# Nanobody variants against a PilZ domain-containing protein

The target is a PilZ domain-containing protein from Microbacteriaceae: MTTTRPDEIRPDKATPTEPLAYPVPFLFDRSAPPRYRLRNASLETLTGIRFSLLGAGSMPVQAPITLGPGETAEIRIHGNDLARSTVLVVRWHRDNGDEYLWRASF

The starting nanobody, numbered sequentially along its chain: QLQLVESGGGLVQAGGSMRLSCAASRNIAYYEFGWHRQAPGKQRELVAKIYGRKTDYADSVKGRFTISRDNTKNTVYLQMNSLKVEDTAVYYCAALDKSTKQVYWGQGTQVTVSS

Predicted complex (target, then binder):
């Protein structure tokens, strides 16, 4: 199985210090709308996790969260036809402070 | 499904050395392994990880700790040298199945470093 890297934002730090390619650490469970689940599928604690929507739909404002390895967050997202109209943007920090972004489809 | 059992913890004087072992119930070739620790009143933190031949360490332990594995024994090790009182914690072995993305934890082993 090949590992998927985060799509977009490289760390703002000047020097790549990671010895391995950094795959997207999340599994996004879409099976029970309007309840969605995001699991940290890595061995790192991820901090400052924030969610936003590009496109249609709505979700409650939430404070940034922290997920330890294997931990899950529930997100309530409402909208018509989210799979066609909307992208969930997930931002987070690794333990070294570098910020990452992932665009998750519905 | 994957069971992990840590051993090798105990009491050691500052400046001393200790090796922790993490025995896995299955072939370990396809798992990423990490050693984590949790000191009293603190959050659990990643100390070291290994996948294949690649390793990574927390800054606080670089040069003192070494993670390694022995595939023939299905065992992952943490060699801890030059131990400090602040290394006192429960140490946990964790594994990530790279195909299913499941995370497995051991029960932990206590390491106590006395001055």
């Amino acid at each position: 199985m090949t590992t998927t890297r985060p799509d977009e934002i490289r760390p703002d730090k000047a020097t790549p210090t990671e010895p391995l390619a950094y795959p997207v650490p999340f599994l996004f469970d879409r099976s029970a709308p309007p309840r969605y689940r995001l699991r940290n599928a890595s061995l790192e604690t991820l901090t400052g996790i924030r969610f936003s929507l590009l496109g249609a739909g709505s979700m409650p404002v939430q404070a940034p969260i922290t997920l330890g390895p294997g931990e899950t967050a529930e997100i309530r997202i409402h909208g018509n036809d989210l799979a066609r109209s909307t992208v969930l943007v997930v931002r987070w920090h690794r333990d070294n402070g570098d910020e990452y972004l992932w665009r998750a489809s519905f | 499904q994957l069971q992990l059992v840590e051993s090798g913890g105990g009491l050691v004087q500052a400046g001393g050395s200790m090796r922790l072992s993490c025995a896995a119930s299955r072939n370990i070739a396809y798992y990423e392994f990490g050693w984590h620790r949790q000191a009293p009143g603190k959050q659990r933190e990643l100390v070291a990880k290994i996948y294949g031949r690649k390793t990574d360490y927390a800054d606080s332990v670089k040069g003192r700790f070494t993670i390694s594995r022995d595939n023939t024994k299905n065992t992952v090790y943490l060699q801890m040298n030059s131990l400090k009182v602040e290394d006192t914690a429960v140490y946990y072995c964790a594994a990530l199945d790279k195909s299913t993305k499941q995370v497995y934890w051991g029960q932990g082993t206590q390491v106590t470093v006395s001055s």

All structures and outcomes here are computed predictions rather than laboratory measurements.

## 1. E32Y

The binder's E32, in CDR1, rests against target L43. The E32Y mutant is predicted to bind about as tightly as the parent sequence, meaning the best design so far, and is not kept. The binder shifts and Y32 only grazes L43, so the larger ring seems to add no useful packing.

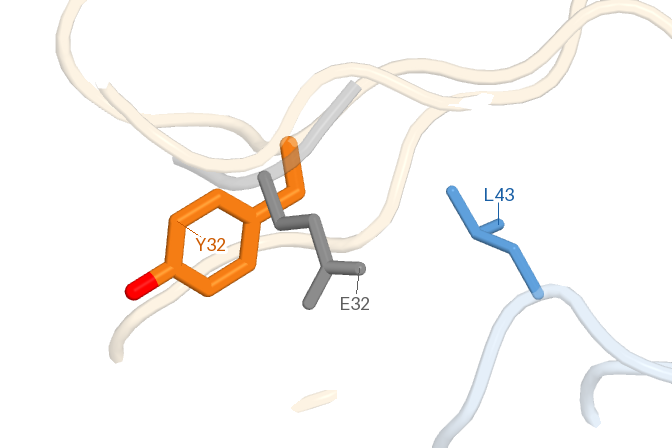
E32Y beside target L43, with the old side chain gray, the new one orange and target residues blue. The close-ups each come from a single predicted structure, whose polar contacts are dashed; a bond that most other predictions lack is treated as absent in the text.

## 2. G34L+L96W+K101T

The binder's G34 grazes target L43. In CDR3, L96 lies against target A41 and L43, while K101 contacts target L27 and A41 and makes a backbone hydrogen bond to R39. Predicted affinity following these changes decreases sharply. No reliable pose emerges; crowding by the two enlarged side chains is plausible, but no single change can be blamed.

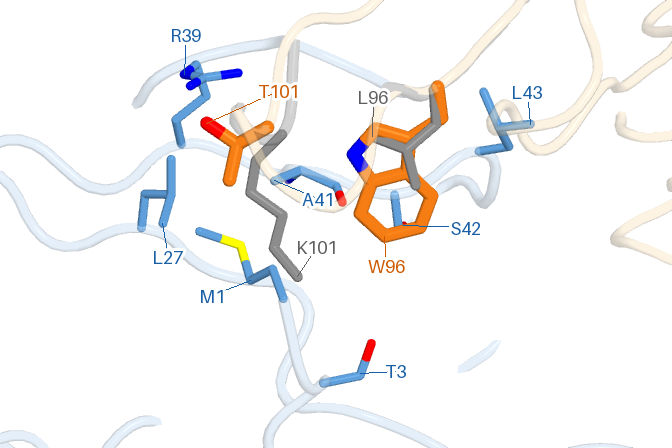
K101T and L96W laid onto the parent pose, near target L27, R39, A41 and L43.

## 3. F33V

The binder's F33, in CDR1, makes only glancing contact with target L43. As a result of F33V, predicted affinity is neither gained nor lost. V33 is just as peripheral, suggesting that the ring contributes little to the interface. The parent sequence stays.

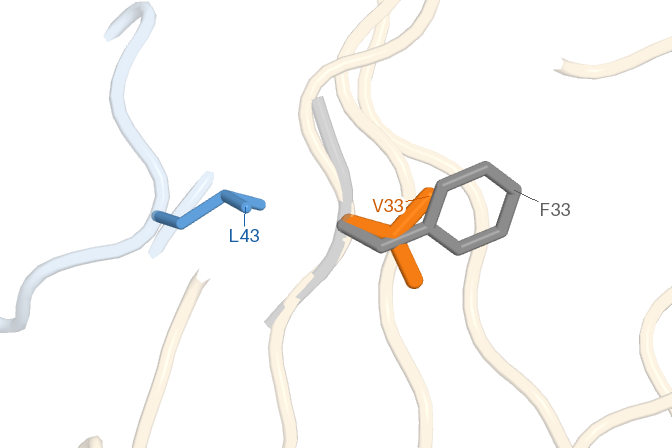
F33V near target L43, with the old binder laid onto the new pose.

## 4. L96Y

The binder's L96, which sits against target A41 and L43, now changes alone. In the prediction, the L96Y mutant looks like a large step backward. The binder cannot be placed with confidence. A rigid ring with a polar tip probably suits this small nonpolar patch less well than leucine.

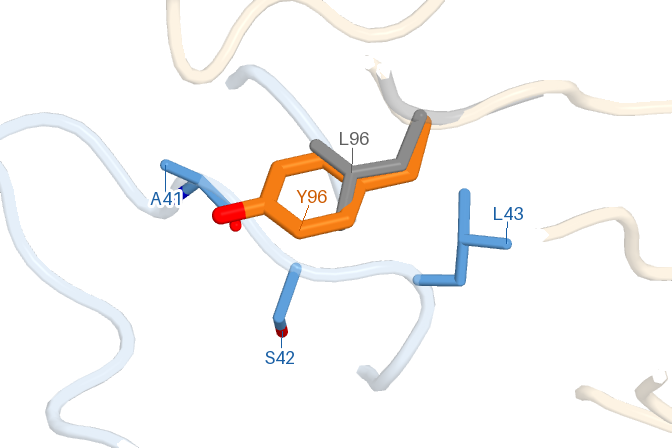
L96Y laid onto the parent pose, beside target A41, S42 and L43.

## 5. A94S

The binder's A94, in CDR3, just brushes target L43. Predicted binding with A94S holds, and the change is not kept. S94 brushes the same leucine, but the pose moves and binder H36 loses its hydrogen bond to the L43 backbone. The contacts do not explain why that loss is tolerated.

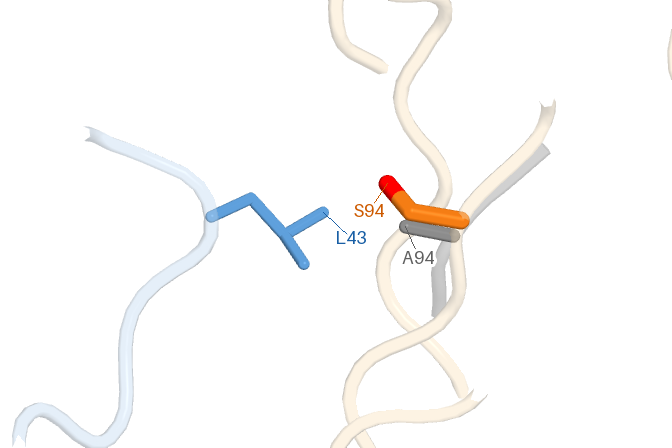
A94S beside target L43.

## 6. K49I

The binder's K49, in CDR2, forms a salt bridge with target E44 and lies near the positive target R94. K49I sends predicted binding far down against the parent sequence. No dependable pose results. Isoleucine removes any repulsion from R94 but cannot pair with E44, and the pairing probably matters more.

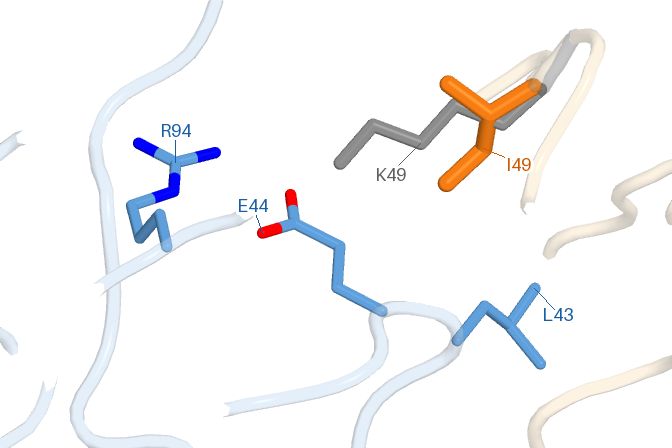
K49I laid onto the parent pose, with target L43, E44 and R94.

## 7. E32V+K49R+Q102E

On the binder, E32 contacts target L43, K49 pairs with target E44, and Q102 in CDR3 skims target R39. This mutant is predicted to bind about as tightly as the parent sequence, which stays. V32 still packs against L43, E102 still skims R39, and R49 keeps the salt bridge, still near R94. Set beside K49I, this suggests that position 49 needs positive charge more than lysine itself, although the changes could offset one another.

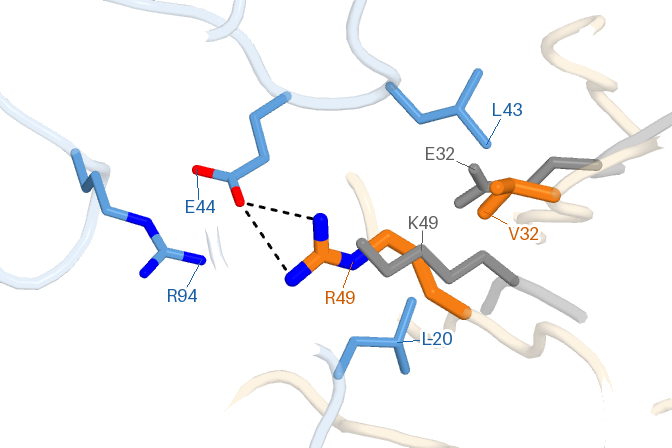
K49R and E32V with target L20, L43, E44 and R94.

## 8. V103N

The binder's V103, in CDR3, nestles against target L43, P69 and G70. Modelled affinity following V103N decreases greatly. There is no trustworthy pose to inspect, but a polar amide would likely give up water here without finding good hydrogen-bond partners.

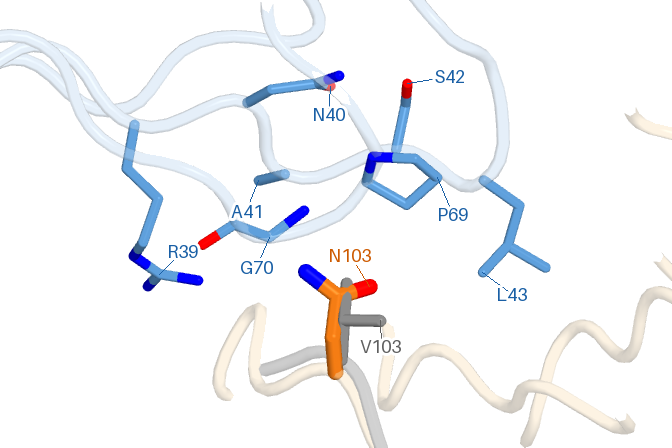
V103N laid onto the parent pose, near target L43, P69 and G70.

## 9. K101D

The binder's K101 leans on target L27 and A41 and forms a backbone hydrogen bond with R39. As a result of K101D, much predicted affinity is lost. The pose is uncertain. Aspartate offers the same backbone groups, so the likelier cost is the reversed charge or the loss of lysine's long nonpolar stem.

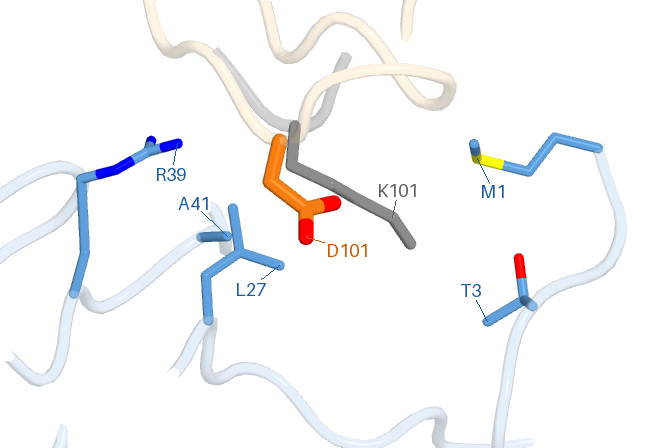
K101D laid onto the parent pose, near target L27, R39 and A41.

## 10. E32D+F33I+L96P

The binder's E32 and L96 both press on target L43, L96 also meets target A41, and F33 only grazes L43. This mutant looks like a major predicted setback. No convincing pose is found. Proline may remove packing and distort CDR3, but its effect is not separated from the other two changes.

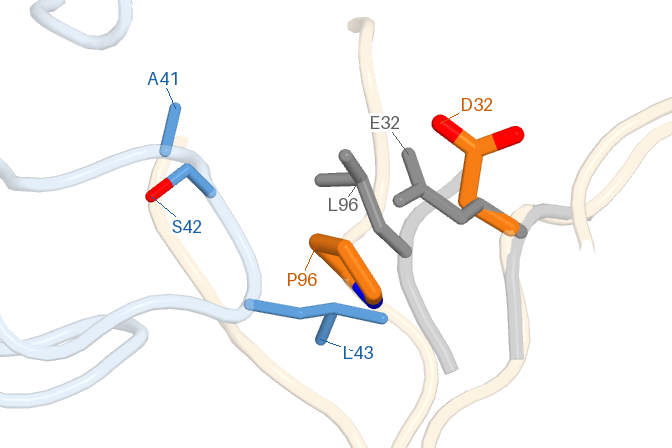
L96P and E32D laid onto the parent pose, with target A41, S42 and L43.

## 11. E32S

Serine replaces the binder's E32, which lies against target L43. Predicted binding with E32S worsens. S32 scarcely reaches L43. Tyrosine also loses that packing yet is tolerated, as is valine in a combination, so some bulk may matter here more than charge or this one contact.

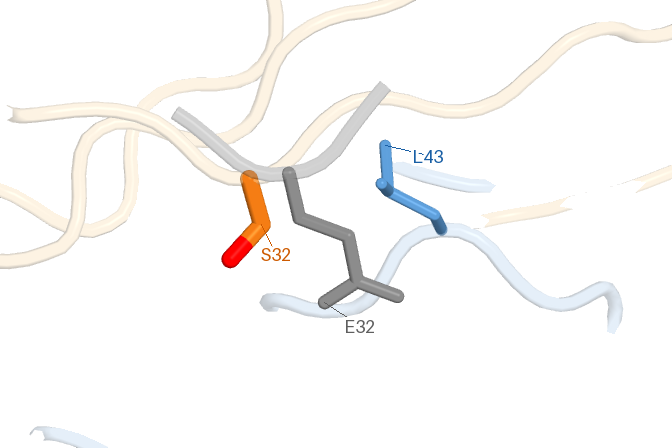
E32S beside target L43.

## 12. D56L+L96F+V103S

The binder's D56, in CDR2, has no consistent target contact. Its L96 covers target A41 and L43, and its V103 covers L43, P69 and G70. Together the changes take computed binding far below that of the parent sequence. The pose is unresolved. A ring at 96 and a polar group at 103 echo L96Y and V103N, so either or both may be responsible.

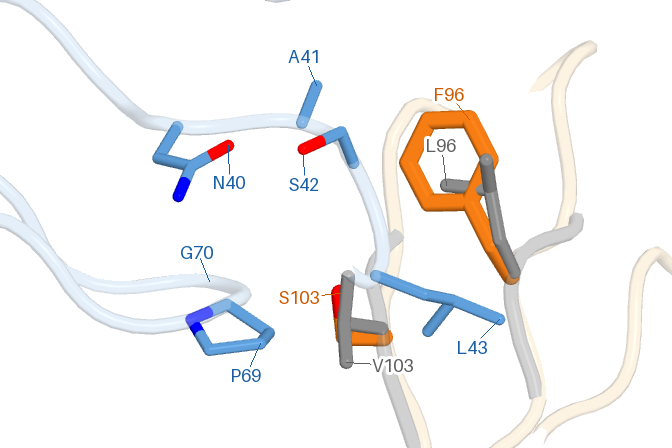
V103S and L96F laid onto the parent pose, near target A41, L43, P69 and G70.

## 13. Q102D

The binder's Q102 lightly touches target R39. The Q102D mutant is predicted to bind more tightly and becomes the parent sequence. D102 touches R39 just as lightly, so the contacts do not explain the gain. Attraction to the arginine is possible, although the combination containing the similarly charged Q102E shows no benefit.

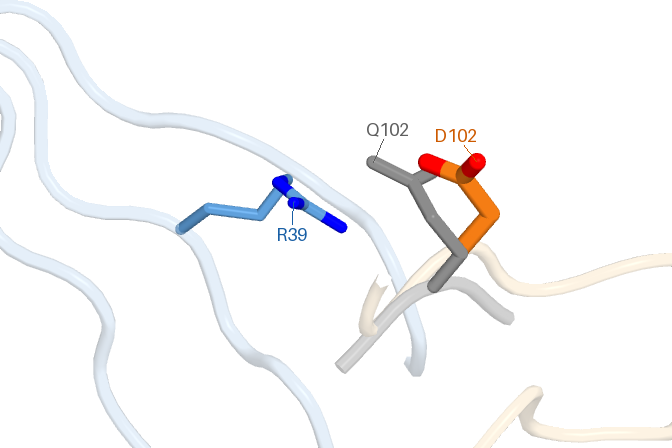
Q102D beside target R39.

## 14. F33W+A95V+K101D

The binder's F33 and A95 skim target L43, while K101 lies along target L27 and A41 and bonds to R39. Predicted affinity following these changes decreases steeply from the new parent sequence. The pose shifts, but W33 and V95 still skim L43, and D101 keeps the packing partners and backbone hydrogen bond. The contacts therefore offer little explanation. K101D is a reasonable suspect because it is damaging alone.

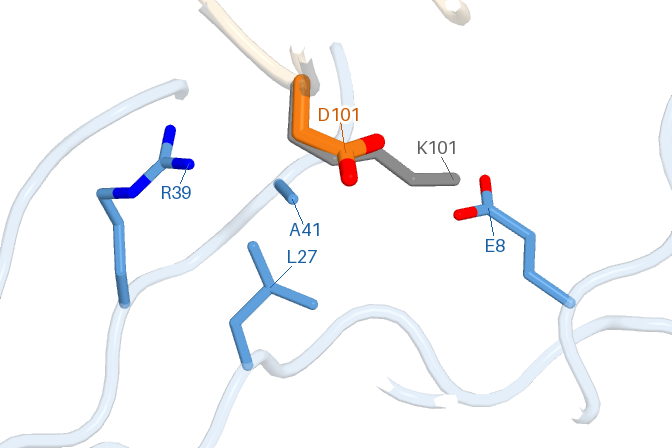
K101D near target E8, L27, R39 and A41, with the old binder laid onto the new pose.

## 15. Y30N+D102Q+V103I

The binder's Y30, in CDR1, has no stable target contact, and D102, which here reverts to glutamine, brushes target R39. In the current parent sequence, V103 packs against target P69 and G70 only. As a result of these changes, predicted affinity is gained, and the mutant becomes the parent sequence.

I103 packs against target L43 and P69, while binder L96 loses its packing with A41. N30 makes no steady contact and Q102 stays peripheral. Isoleucine's extra carbon may fill the space beside L43 better, but V103I is not tested alone.

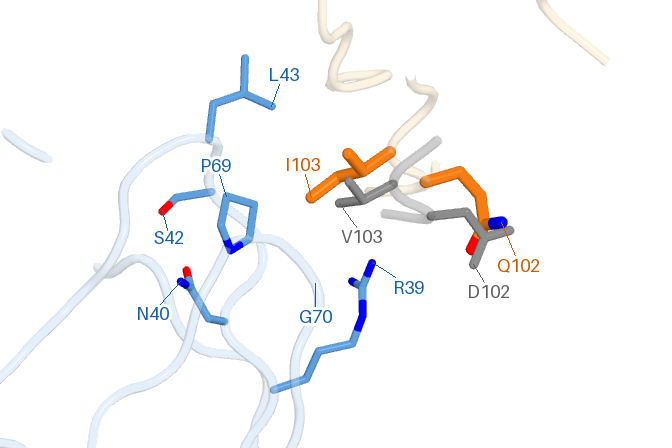
V103I and D102Q near target R39, L43, P69 and G70.

## 16. E32R

Arginine reverses the charge of the binder's E32, which rests on target L43. The E32R mutant looks like a big step backward in predicted binding. R32 only grazes target P23 and L43, and the binder shifts. Its K54 leaves target L20, and its D56 loses a salt bridge with target R94 that the parent sequence has, while also moving away from the like-charged E44. The long positive side chain may thus unsettle the neighbouring CDR2 contacts.

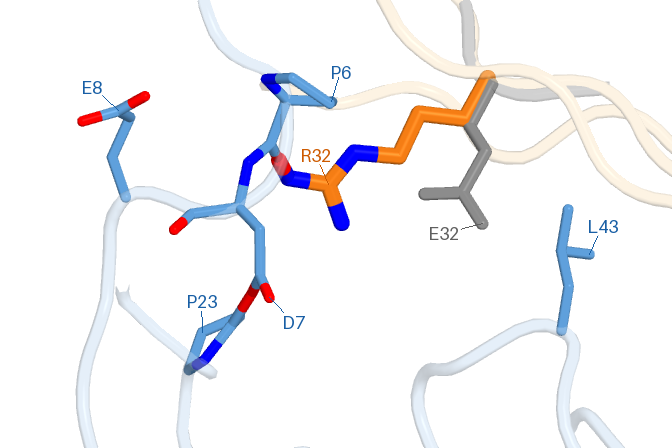
E32R near target P23 and L43, with the old binder laid onto the new pose.

## What this target wants from a binder

The best design is mutant 15, which differs from the start by Y30N+V103I: QLQLVESGGGLVQAGGSMRLSCAASRNIANYEFGWHRQAPGKQRELVAKIYGRKTDYADSVKGRFTISRDNTKNTVYLQMNSLKVEDTAVYYCAALDKSTKQIYWGQGTQVTVSS

It is predicted to bind far better than the start, with moderate confidence in the modelled interface.

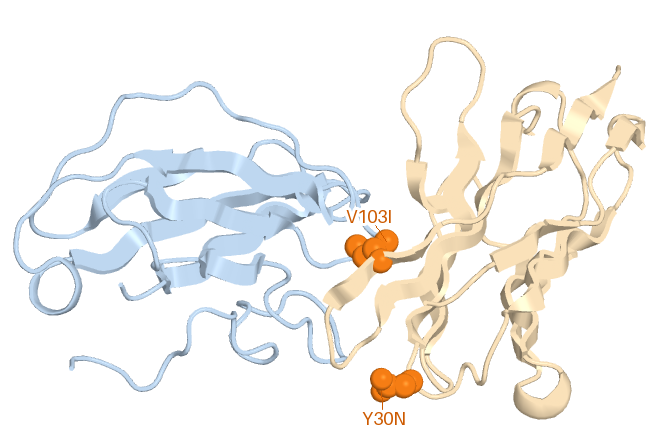
The final complex, with the target pale blue, the binder pale orange and side chains that differ from the start as orange spheres.

The predictions favor enclosing target L43 with binder positions 32, 36, 96 and 103. They prefer aliphatic side chains in CDR3, leucine at 96 and isoleucine or valine at 103, with W105 also against target P69. H36 hydrogen-bonds to the L43 backbone, and position 32 accepts glutamate, tyrosine or, in combination, valine.

Around this core, they favor a positive residue at 49 to pair with target E44, and lysine at 101 along target L27 and A41. The best design also has binder L46 against target E44, K54 against target L20 and D56 paired with target R94, although none is tested alone.

The predictions disfavor tyrosine at 96, and probably other rings there, along with polar residues at 103, aspartate at 101, loss of charge at 49, and serine or arginine at 32.